Q: The target is a phospholipid-binding protein from Lactobacillaceae: MQISVPLNDHQLLDDRFGKYATEMIADHPVRSFPITITDAPANTQAFALSFIDYDAVPVSGFAWIHWLATDIPGDWHTIPENASQELAGQFIQGNNSNAGGLVNGNPNITTGYVGPQPPDQTHQYTLVVYALDQPLKLTPGFWYNEFRRAVAEHTLAQATLELPSRA

The starting nanobody, numbered sequentially along its chain, is: EVQLVESGGGLVQPGGSLTLSCAASGSTSSIRSMAWYRQAPGKKRELVAGINLFGVPYYMDSVKGRFTISRDNAKNSVYLQMNSLRAEDTAVYYCAALTTRDGEAVLYWGQGTLVTVSS

Predicted structure:
Amino acid sequence: MQISVPLNDHQLLDDRFGKYATEMIADHPVRSFPITITDAPANTQAFALSFIDYDAVPVSGFAWIHWLATDIPGDWHTIPENASQELAGQFIQGNNSNAGGLVNGNPNITTGYVGPQPPDQTHQYTLVVYALDQPLKLTPGFWYNEFRRAVAEHTLAQATLELPSRA
Amino acid sequence: EVQLVESGGGLVQPGGSLTLSCAASGSTSSIRSMAWYRQAPGKKRELVAGINLFGVPYYMDSVKGRFTISRDNAKNSVYLQMNSLRAEDTAVYYCAALTTRDGEAVLYWGQGTLVTVSS
Repeated sequence: MQISVPLNDHQLLDDRFGKYATEMIADHPVRSFPITITDAPANTQAFALSFIDYDAVPVSGFAWIHWLATDIPGDWHTIPENASQELAGQFIQGNNSNAGGLVNGNPNITTGYVGPQPPDQTHQYTLVVYALDQPLKLTPGFWYNEFRRAVAEHTLAQATLELPSRA
Repeated sequence: EVQLVESGGGLVQPGGSLTLSCAASGSTSSIRSMAWYRQAPGKKRELVAGINLFGVPYYMDSVKGRFTISRDNAKNSVYLQMNSLRAEDTAVYYCAALTTRDGEAVLYWGQGTLVTVSS
């Protein structure tokens, strides 16, 4: 199984998905990038994904969760651009790090995709897509600790992509 | 390839109830999830409630506890039970079906049904 995300002419995640986006909610980018999935296992029932900034650890002490989703239709070849907003009720989305009790984030940006805003330099954002043998059926607004345990029990295959986003 | 027909809209007093229905026909085996959207005058169309392929519902915050989405896969239908209606719920309500066509997501829309909440 392979995944791909279009990058711009500088081999970076396009500005519309990150720090310099014009589409913002509470000063945070909210337009999710498209994901193409190829050669998923034939018995794939659903997809899940995580989008996490591990390069945030030297900055804040924590990895930053930008997007969690599950129960995405297993017969999709493309998760379309802006699926996090336009298809929000069509698959299950979890809490990103803005929901954390120590963050006190704006309640309008605590679930679904919130794009990269690296404060110091280009960060590598880790996208993982999981092909699942069954849906997870997590409650909308689930947390990463629930996600990682559930995904670990049902993963048929996974693919990882590092997406650079500029400061 | 998928046709959606809404019914059940109308005029209702504040605090009242309505049930919206949406029946799908055509290539219904391609349907993965169904949803209700609404559009008030001068506003953007917004997602009200959805129900995915696996039966998990989603609701916008302002309707949680008042609205219930349900799906009958045998009839290719989705329902929206709207209770405790408020003036702010006044809108045209659209049924939508998310389908898969050759591995791609395709949305189909109904023509809409008007809900007016007024004393």

A: All structures and binding outcomes here are computed predictions, with no measurements behind them.

Q: How does N52T+P57L+A105P rate: helpful, harmful or neutral?

A: Helpful, by prediction, and this design becomes the parent. In CDR2, Asn52 only grazes the target, whereas Thr52 packs against target Gln90 and Phe91. In CDR3, Pro105 keeps alanine's contact with target Trp76 and adds Pro80, perhaps also stiffening the loop. Binder position 57 stays peripheral. Either packing gain could explain the improvement.

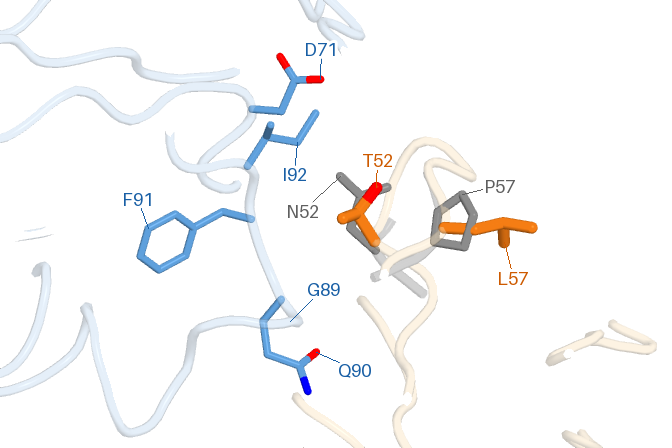
N52T and P57L near target Gln90 and Phe91, with old side chains gray, new ones orange and target residues blue. In every panel, a dashed line is a polar contact in that particular model; the text goes by what most predictions agree on, which may be fewer bonds.

Q: Does R32K+F54W+D102E compromise recognition of the target?

A: No, predicted recognition is about the same, so the parent stays. Lys32 in CDR1 preserves the salt bridge to target Asp75, and Glu102 remains marginal. The larger Trp54 adds target Gln45 and Lys137 to phenylalanine's contacts with Ala46, Asp71 and Pro135. However, binder Thr52 loses its packing against target Gln90, which may offset that gain.

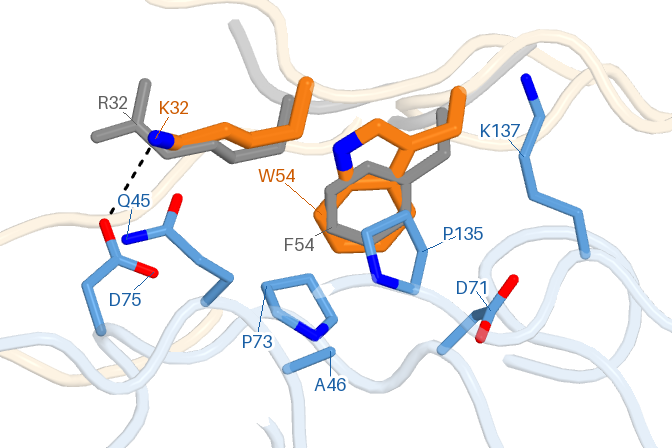
F54W and R32K with target Gln45, Asp75, Pro135 and Lys137.

Q: A quick check on T52W+T100N: gain, loss or wash?

A: A large predicted loss, with no reliable bound structure to inspect. In the parent, Thr52 fits against target Gln90 and Phe91, while Thr100 hydrogen-bonds to target Asp75 and Trp76. Tryptophan may be too bulky for the first site, or asparagine the wrong shape for the second.

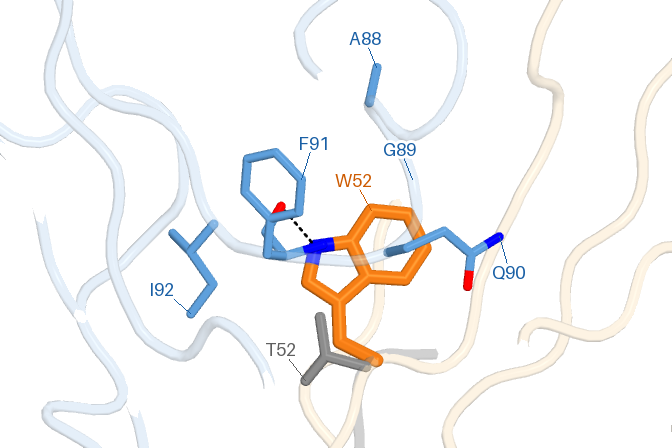
T52W beside target Gly89, Gln90 and Phe91.

Q: Would L53F+T100S+D102P be a step backward?

A: Yes, modelled binding is far worse, and the binder's placement becomes uncertain. Leu53 had rested against target Pro73, where a ring may fit poorly. Ser100 keeps a hydroxyl but lacks threonine's methyl group beside target Asp75 and Trp76, and Pro102 could distort CDR3. These possibilities cannot be separated.

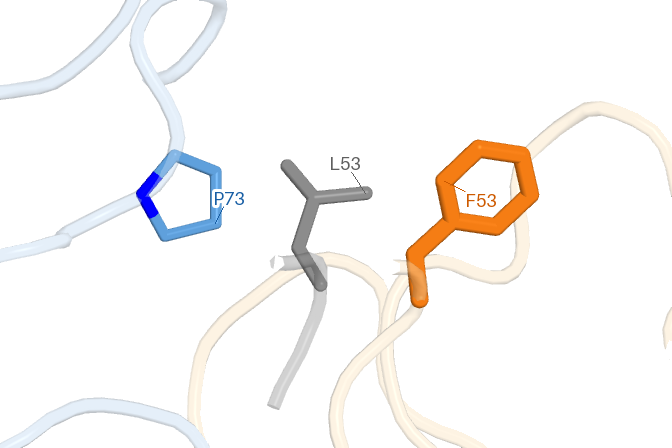
L53F laid onto the parent's pose beside target Pro73.

Q: Does T52N+V56K strengthen or weaken the complex?

A: It weakens the predicted complex. Returning to Asn52 gives up target Phe91. Binder Val56 packs against target Ile92, Lys137 and Pro140, but lysine retains only Ile92, and its charge may be unwelcome near Lys137. Binder Thr100 also loses its hydrogen bond to target Asp75.

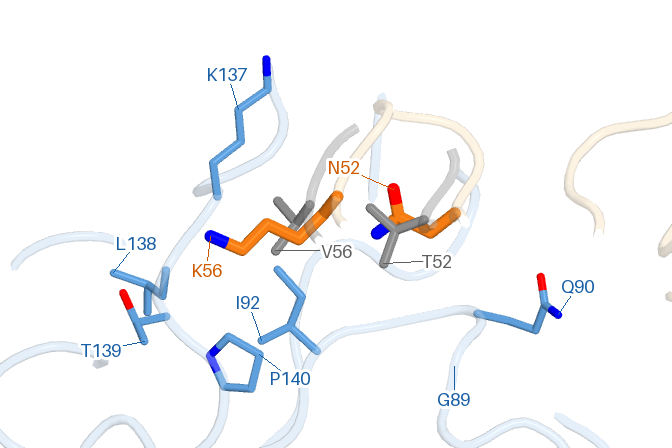
V56K and T52N with target Gln90, Ile92, Lys137 and Pro140.

Q: Does S33D+I51A+L53V+L98F help, hurt or make no difference?

A: It hurts badly in the prediction, leaving no dependable picture of the complex. In the parent, target Gln90 hydrogen-bonds with binder Ser33 and, along with target Trp76, supports binder Leu98. Adding a charge and a larger ring there may disrupt the fit, though shrinking the two CDR2 residues could also matter.

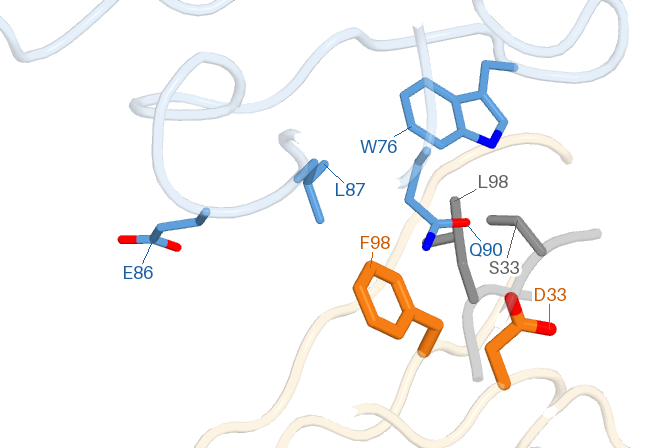
L98F and S33D near target Trp76, Leu87 and Gln90.

Q: Is recognition compromised by S33Q+A35H+T100M+G103Y?

A: Yes, predicted recognition suffers severely. His35 gains packing against target Gly89 and Gln90, and Tyr103 against target His77. But Gln33 loses serine's hydrogen bond to target Gln90, and Met100 loses threonine's to target Asp75 and Trp76, although both stay in contact. Extra packing seems a poor substitute for those small hydroxyl-bearing residues.

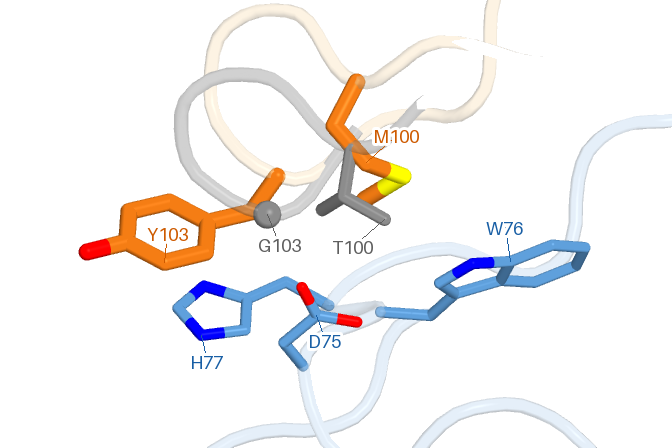
G103Y and T100M alongside target Asp75, Trp76 and His77.

Q: Is T52N+V56Q+Y58W+V106F a gain, a loss or a wash?

A: A computed loss. Asn52 again lacks the contact with target Phe91. Gln56 trades packing against target Pro140 for a hydrogen bond to the Leu138 backbone, while binder Trp58 picks up Pro140. Phe106, like the valine before it, makes no lasting contact. The recurring T52N is a suspect, but it is not isolated.

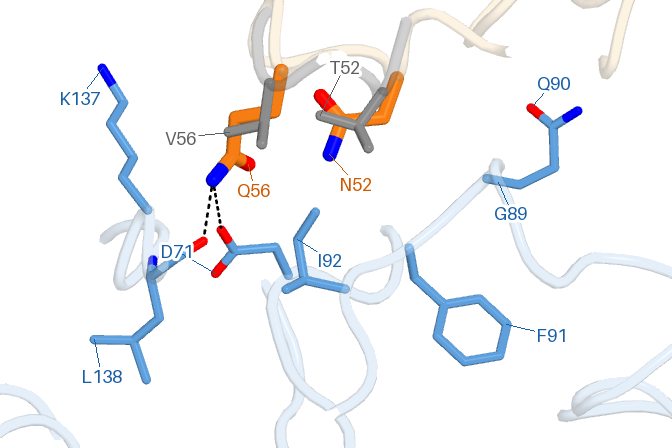
V56Q and T52N with target Phe91, Ile92, Lys137 and Leu138.

Q: Would L53A+F54W+E104I+V106I set this binder back?

A: No, the prediction is more like standing still, and the parent is kept. Ala53 lets go of target Pro73, but Trp54 reaches it and may compensate. Ile104 forfeits glutamate's hydrogen bond to target Thr78, binder Tyr58 leaves target Gly89, and Ile106 stays off the interface. Those lost contacts appear dispensable in this combination.

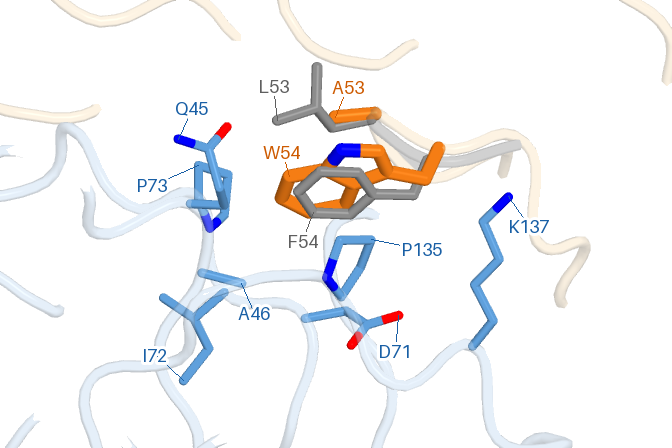
F54W and L53A near target Ala46, Pro73 and Pro135.

Q: Is the complex stronger or weaker with F54W+Y58T?

A: Stronger, as modelled, making this the new parent. Trp54 spreads its broad ring across target Gln45, Ala46, Asp71, Pro135 and Lys137. Thr58 meets target Pro140 where tyrosine met Gly89, and binder Pro105 gains target Leu87. Earlier designs containing F54W were neutral, so the smaller residue at 58, or the pairing, may make the difference.

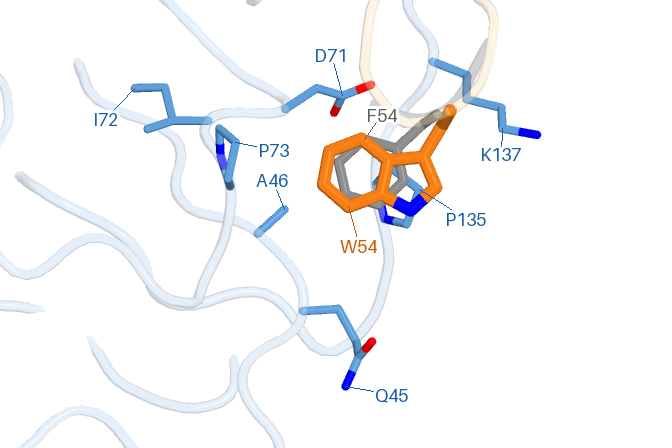
F54W among target Gln45, Ala46, Asp71, Pro135 and Lys137.

Q: How would you rate T52N+G55D+T58S?

A: It hurts predicted binding. Asn52 loses target Phe91, Ser58 only brushes target Pro140, and Asp55 finds no steady partner. Binder Leu53 and Pro105 also slip from target Pro73 and Leu87, respectively. Both replaced threonines carry a methyl group, which may provide close packing that their substitutes miss.

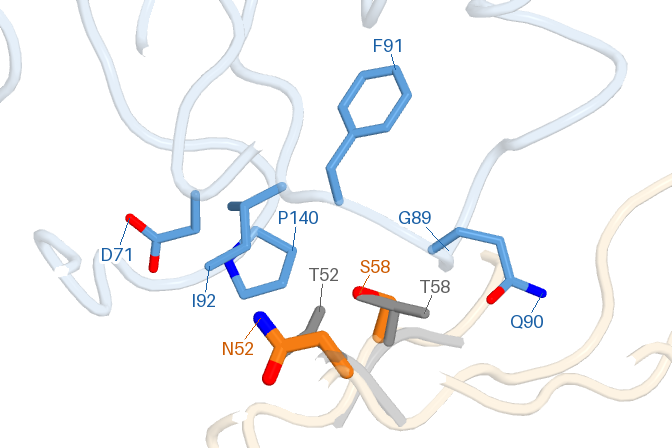
T52N and T58S with target Gln90, Phe91 and Pro140.

Q: Does R32K+M34Y+G55D+T99V impair recognition?

A: No, predicted recognition improves, and all four mutations pass into the parent. The contacts do not explain why. Lys32 keeps the salt bridge to target Asp75, Tyr34 only skims the surface, and Asp55 and Val99 have no consistent target contact. An effect on loop shape is possible.

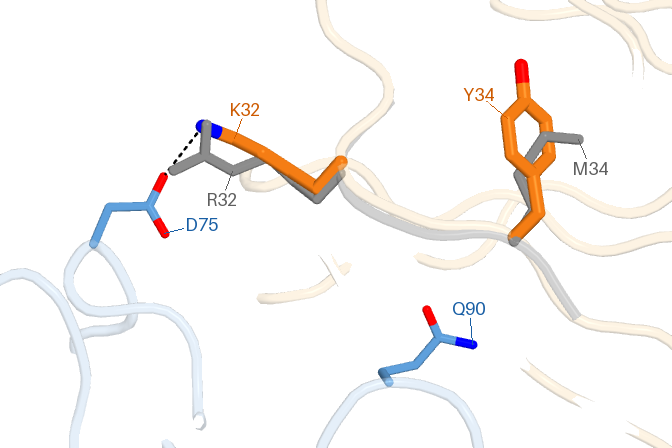
R32K and M34Y with target Asp75 and Gln90.

Q: Gain, loss or wash for G50S+I51L+E104A?

A: A loss, by prediction. Ser50 adds packing and a hydrogen bond to the backbone of target Gly89, but binder Leu47 loses that same residue, and Leu53 loses target Pro73. Leu51 remains marginal, while Ala104 cannot keep glutamate's hydrogen bond to target Thr78. The new bond may come at the expense of the surrounding fit.

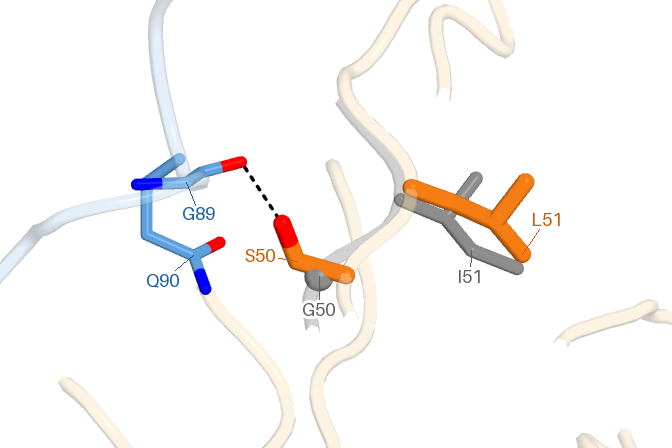
G50S and I51L beside target Gly89 and Gln90.

Q: Would D102S+P105G be a backward step?

A: Yes, binding is expected to worsen. Ser102 gains a backbone hydrogen bond with target His77, but Gly105 surrenders proline's packing against target Trp76, Pro80 and Leu87. Binder Glu104 also loses its bond to target Thr78. Removing the ring plausibly costs both nonpolar surface and loop rigidity.

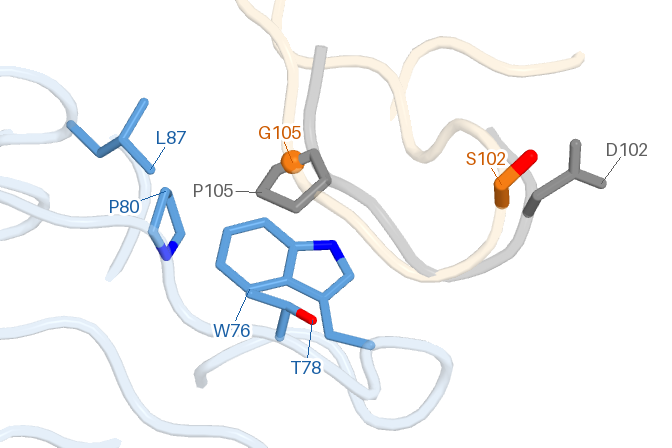
P105G and D102S with target Trp76, Thr78, Pro80 and Leu87.

Q: Does W54E+L57M+L98N+E104T tighten or loosen the complex?

A: It greatly weakens the modelled complex. Glu54 retains only target Pro135 and Lys137 from tryptophan's patch, and may be repelled by target Asp71. Asn98 loses leucine's contact with target Trp76, Thr104 loses the bond to target Thr78, and Met57 stays peripheral. Making two hydrophobic contact residues polar is a likely cause.

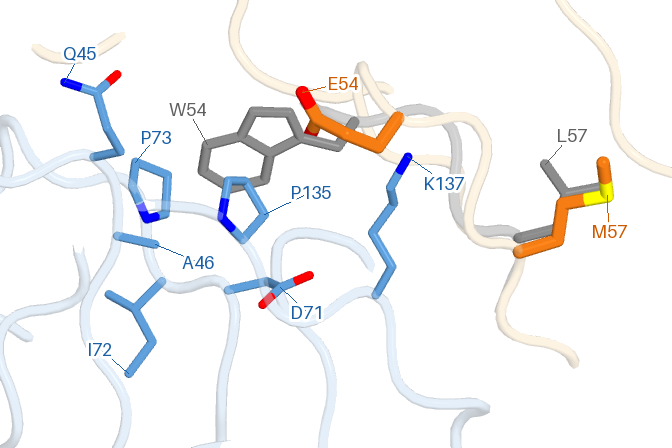
W54E and L57M with target Ala46, Asp71, Pro135 and Lys137.

Q: Is W54L+G103Q+E104H helpful, harmful or neutral?

A: Very harmful in the prediction, with no trustworthy binding arrangement. Leucine is hydrophobic but probably too small to cover tryptophan's patch. The CDR3 mutations could also disturb the parent's backbone pairing between Gly103 and target His77, and its bond from Glu104 to target Thr78.

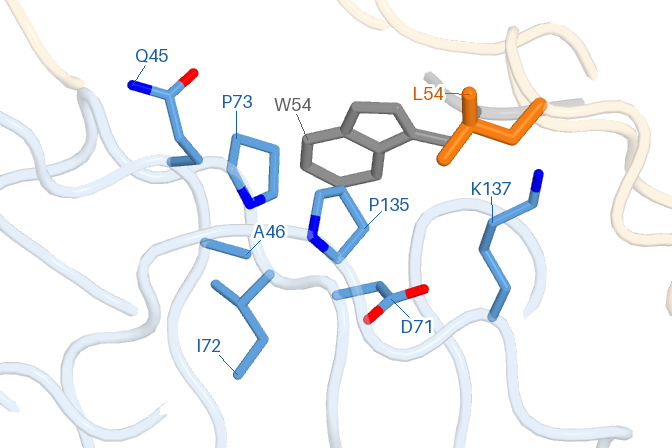
W54L with target Gln45, Ala46, Asp71 and Pro135.

Q: Does recognition suffer with W54I+T100G+P105N+L107Y?

A: Yes, predicted recognition falls sharply, and the binder cannot be placed with confidence. The design removes Trp54's broad ring, Thr100's hydroxyl and Pro105's constraint, and enlarges Leu107, which had packed against target Leu87 and Gln90. Any of these could contribute.

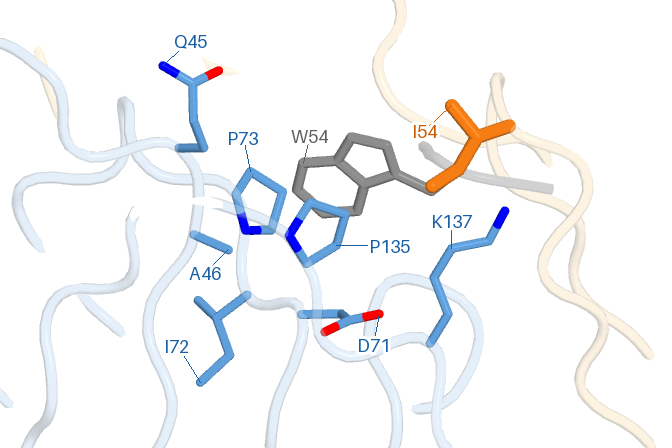
W54I laid onto the parent's pose near target Ala46, Asp71 and Pro135.

Q: And L57N+T58W+G103M: gain, loss or wash?

A: A predicted loss. Trp58 packs against target Gly89 and Pro140, where this parent's threonine makes only glancing contact. Met103 keeps the backbone bond to target His77 and adds packing there and on Asp75, while Asn57 stays marginal. Elsewhere, framework Lys44 loses its salt bridge to target Glu23, and binder Leu47 and Leu53 lose target Gly89 and Pro73. The added bulk may shift how the binder sits.

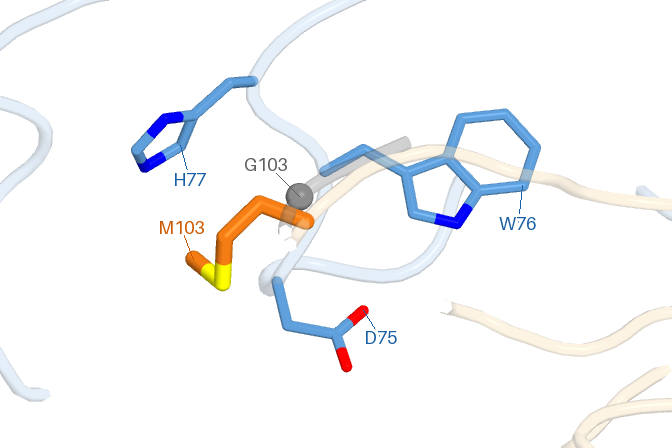
G103M beside target Asp75, Trp76 and His77.

Q: Which design is best overall?

A: The one combining N52T+P57L+A105P, F54W+Y58T and R32K+M34Y+G55D+T99V. It is predicted to bind far better than the start, with a confidently modelled interface. Its sequence is: EVQLVESGGGLVQPGGSLTLSCAASGSTSSIKSYAWYRQAPGKKRELVAGITLWDVLTYMDSVKGRFTISRDNAKNSVYLQMNSLRAEDTAVYYCAALVTRDGEPVLYWGQGTLVTVSS

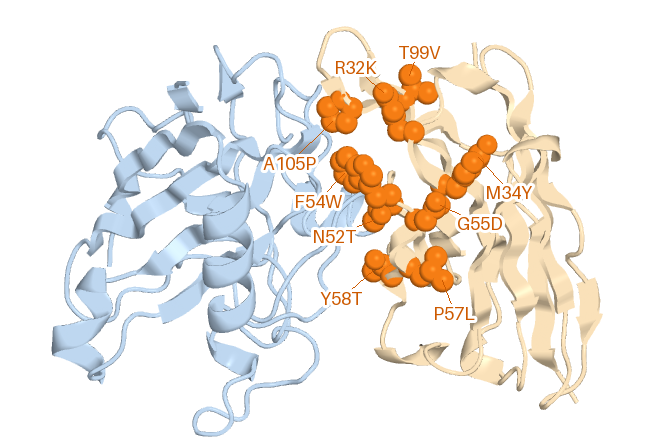
The whole final complex, with the target pale blue, the binder pale orange and side chains that differ from the start as orange spheres.

Q: What does this target want from a binder?

A: In CDR2, the predictions favor a compact threonine at 52 against target Gln90 and Phe91, a broad aromatic at 54 over the target's Ala46 and Pro135 patch, and a nonpolar valine at 56 against target Ile92, Lys137 and Pro140. Threonine is the preferred residue among those tried at 58.

In CDR3, they favor Leu98, Thr100 and Pro105 around target Trp76, combining hydrophobic packing with threonine's hydrogen bonds. Gly103 pairs with the backbone of target His77, and Leu107 covers target Leu87. Glu104's bond to target Thr78 seems more negotiable.

CDR1 supplies a positive charge at 32 for target Asp75, with arginine or lysine serving, and a small hydroxyl at 33 for target Gln90. Framework Tyr37, Lys44 and Leu47 add a hydrogen bond, a salt bridge and packing.

The predictions disfavor designs with asparagine or tryptophan at binder position 52, a nonaromatic residue at 54, a long polar one at 56, or replacements for Ser33, Leu98, Thr100 or Pro105. Because the mutations come in groups, these preferences are inferences. Added bulk at 58 or 103 brings new contacts without better predicted binding, so preserving the existing hydrogen bonds and close fit looks like the safer choice.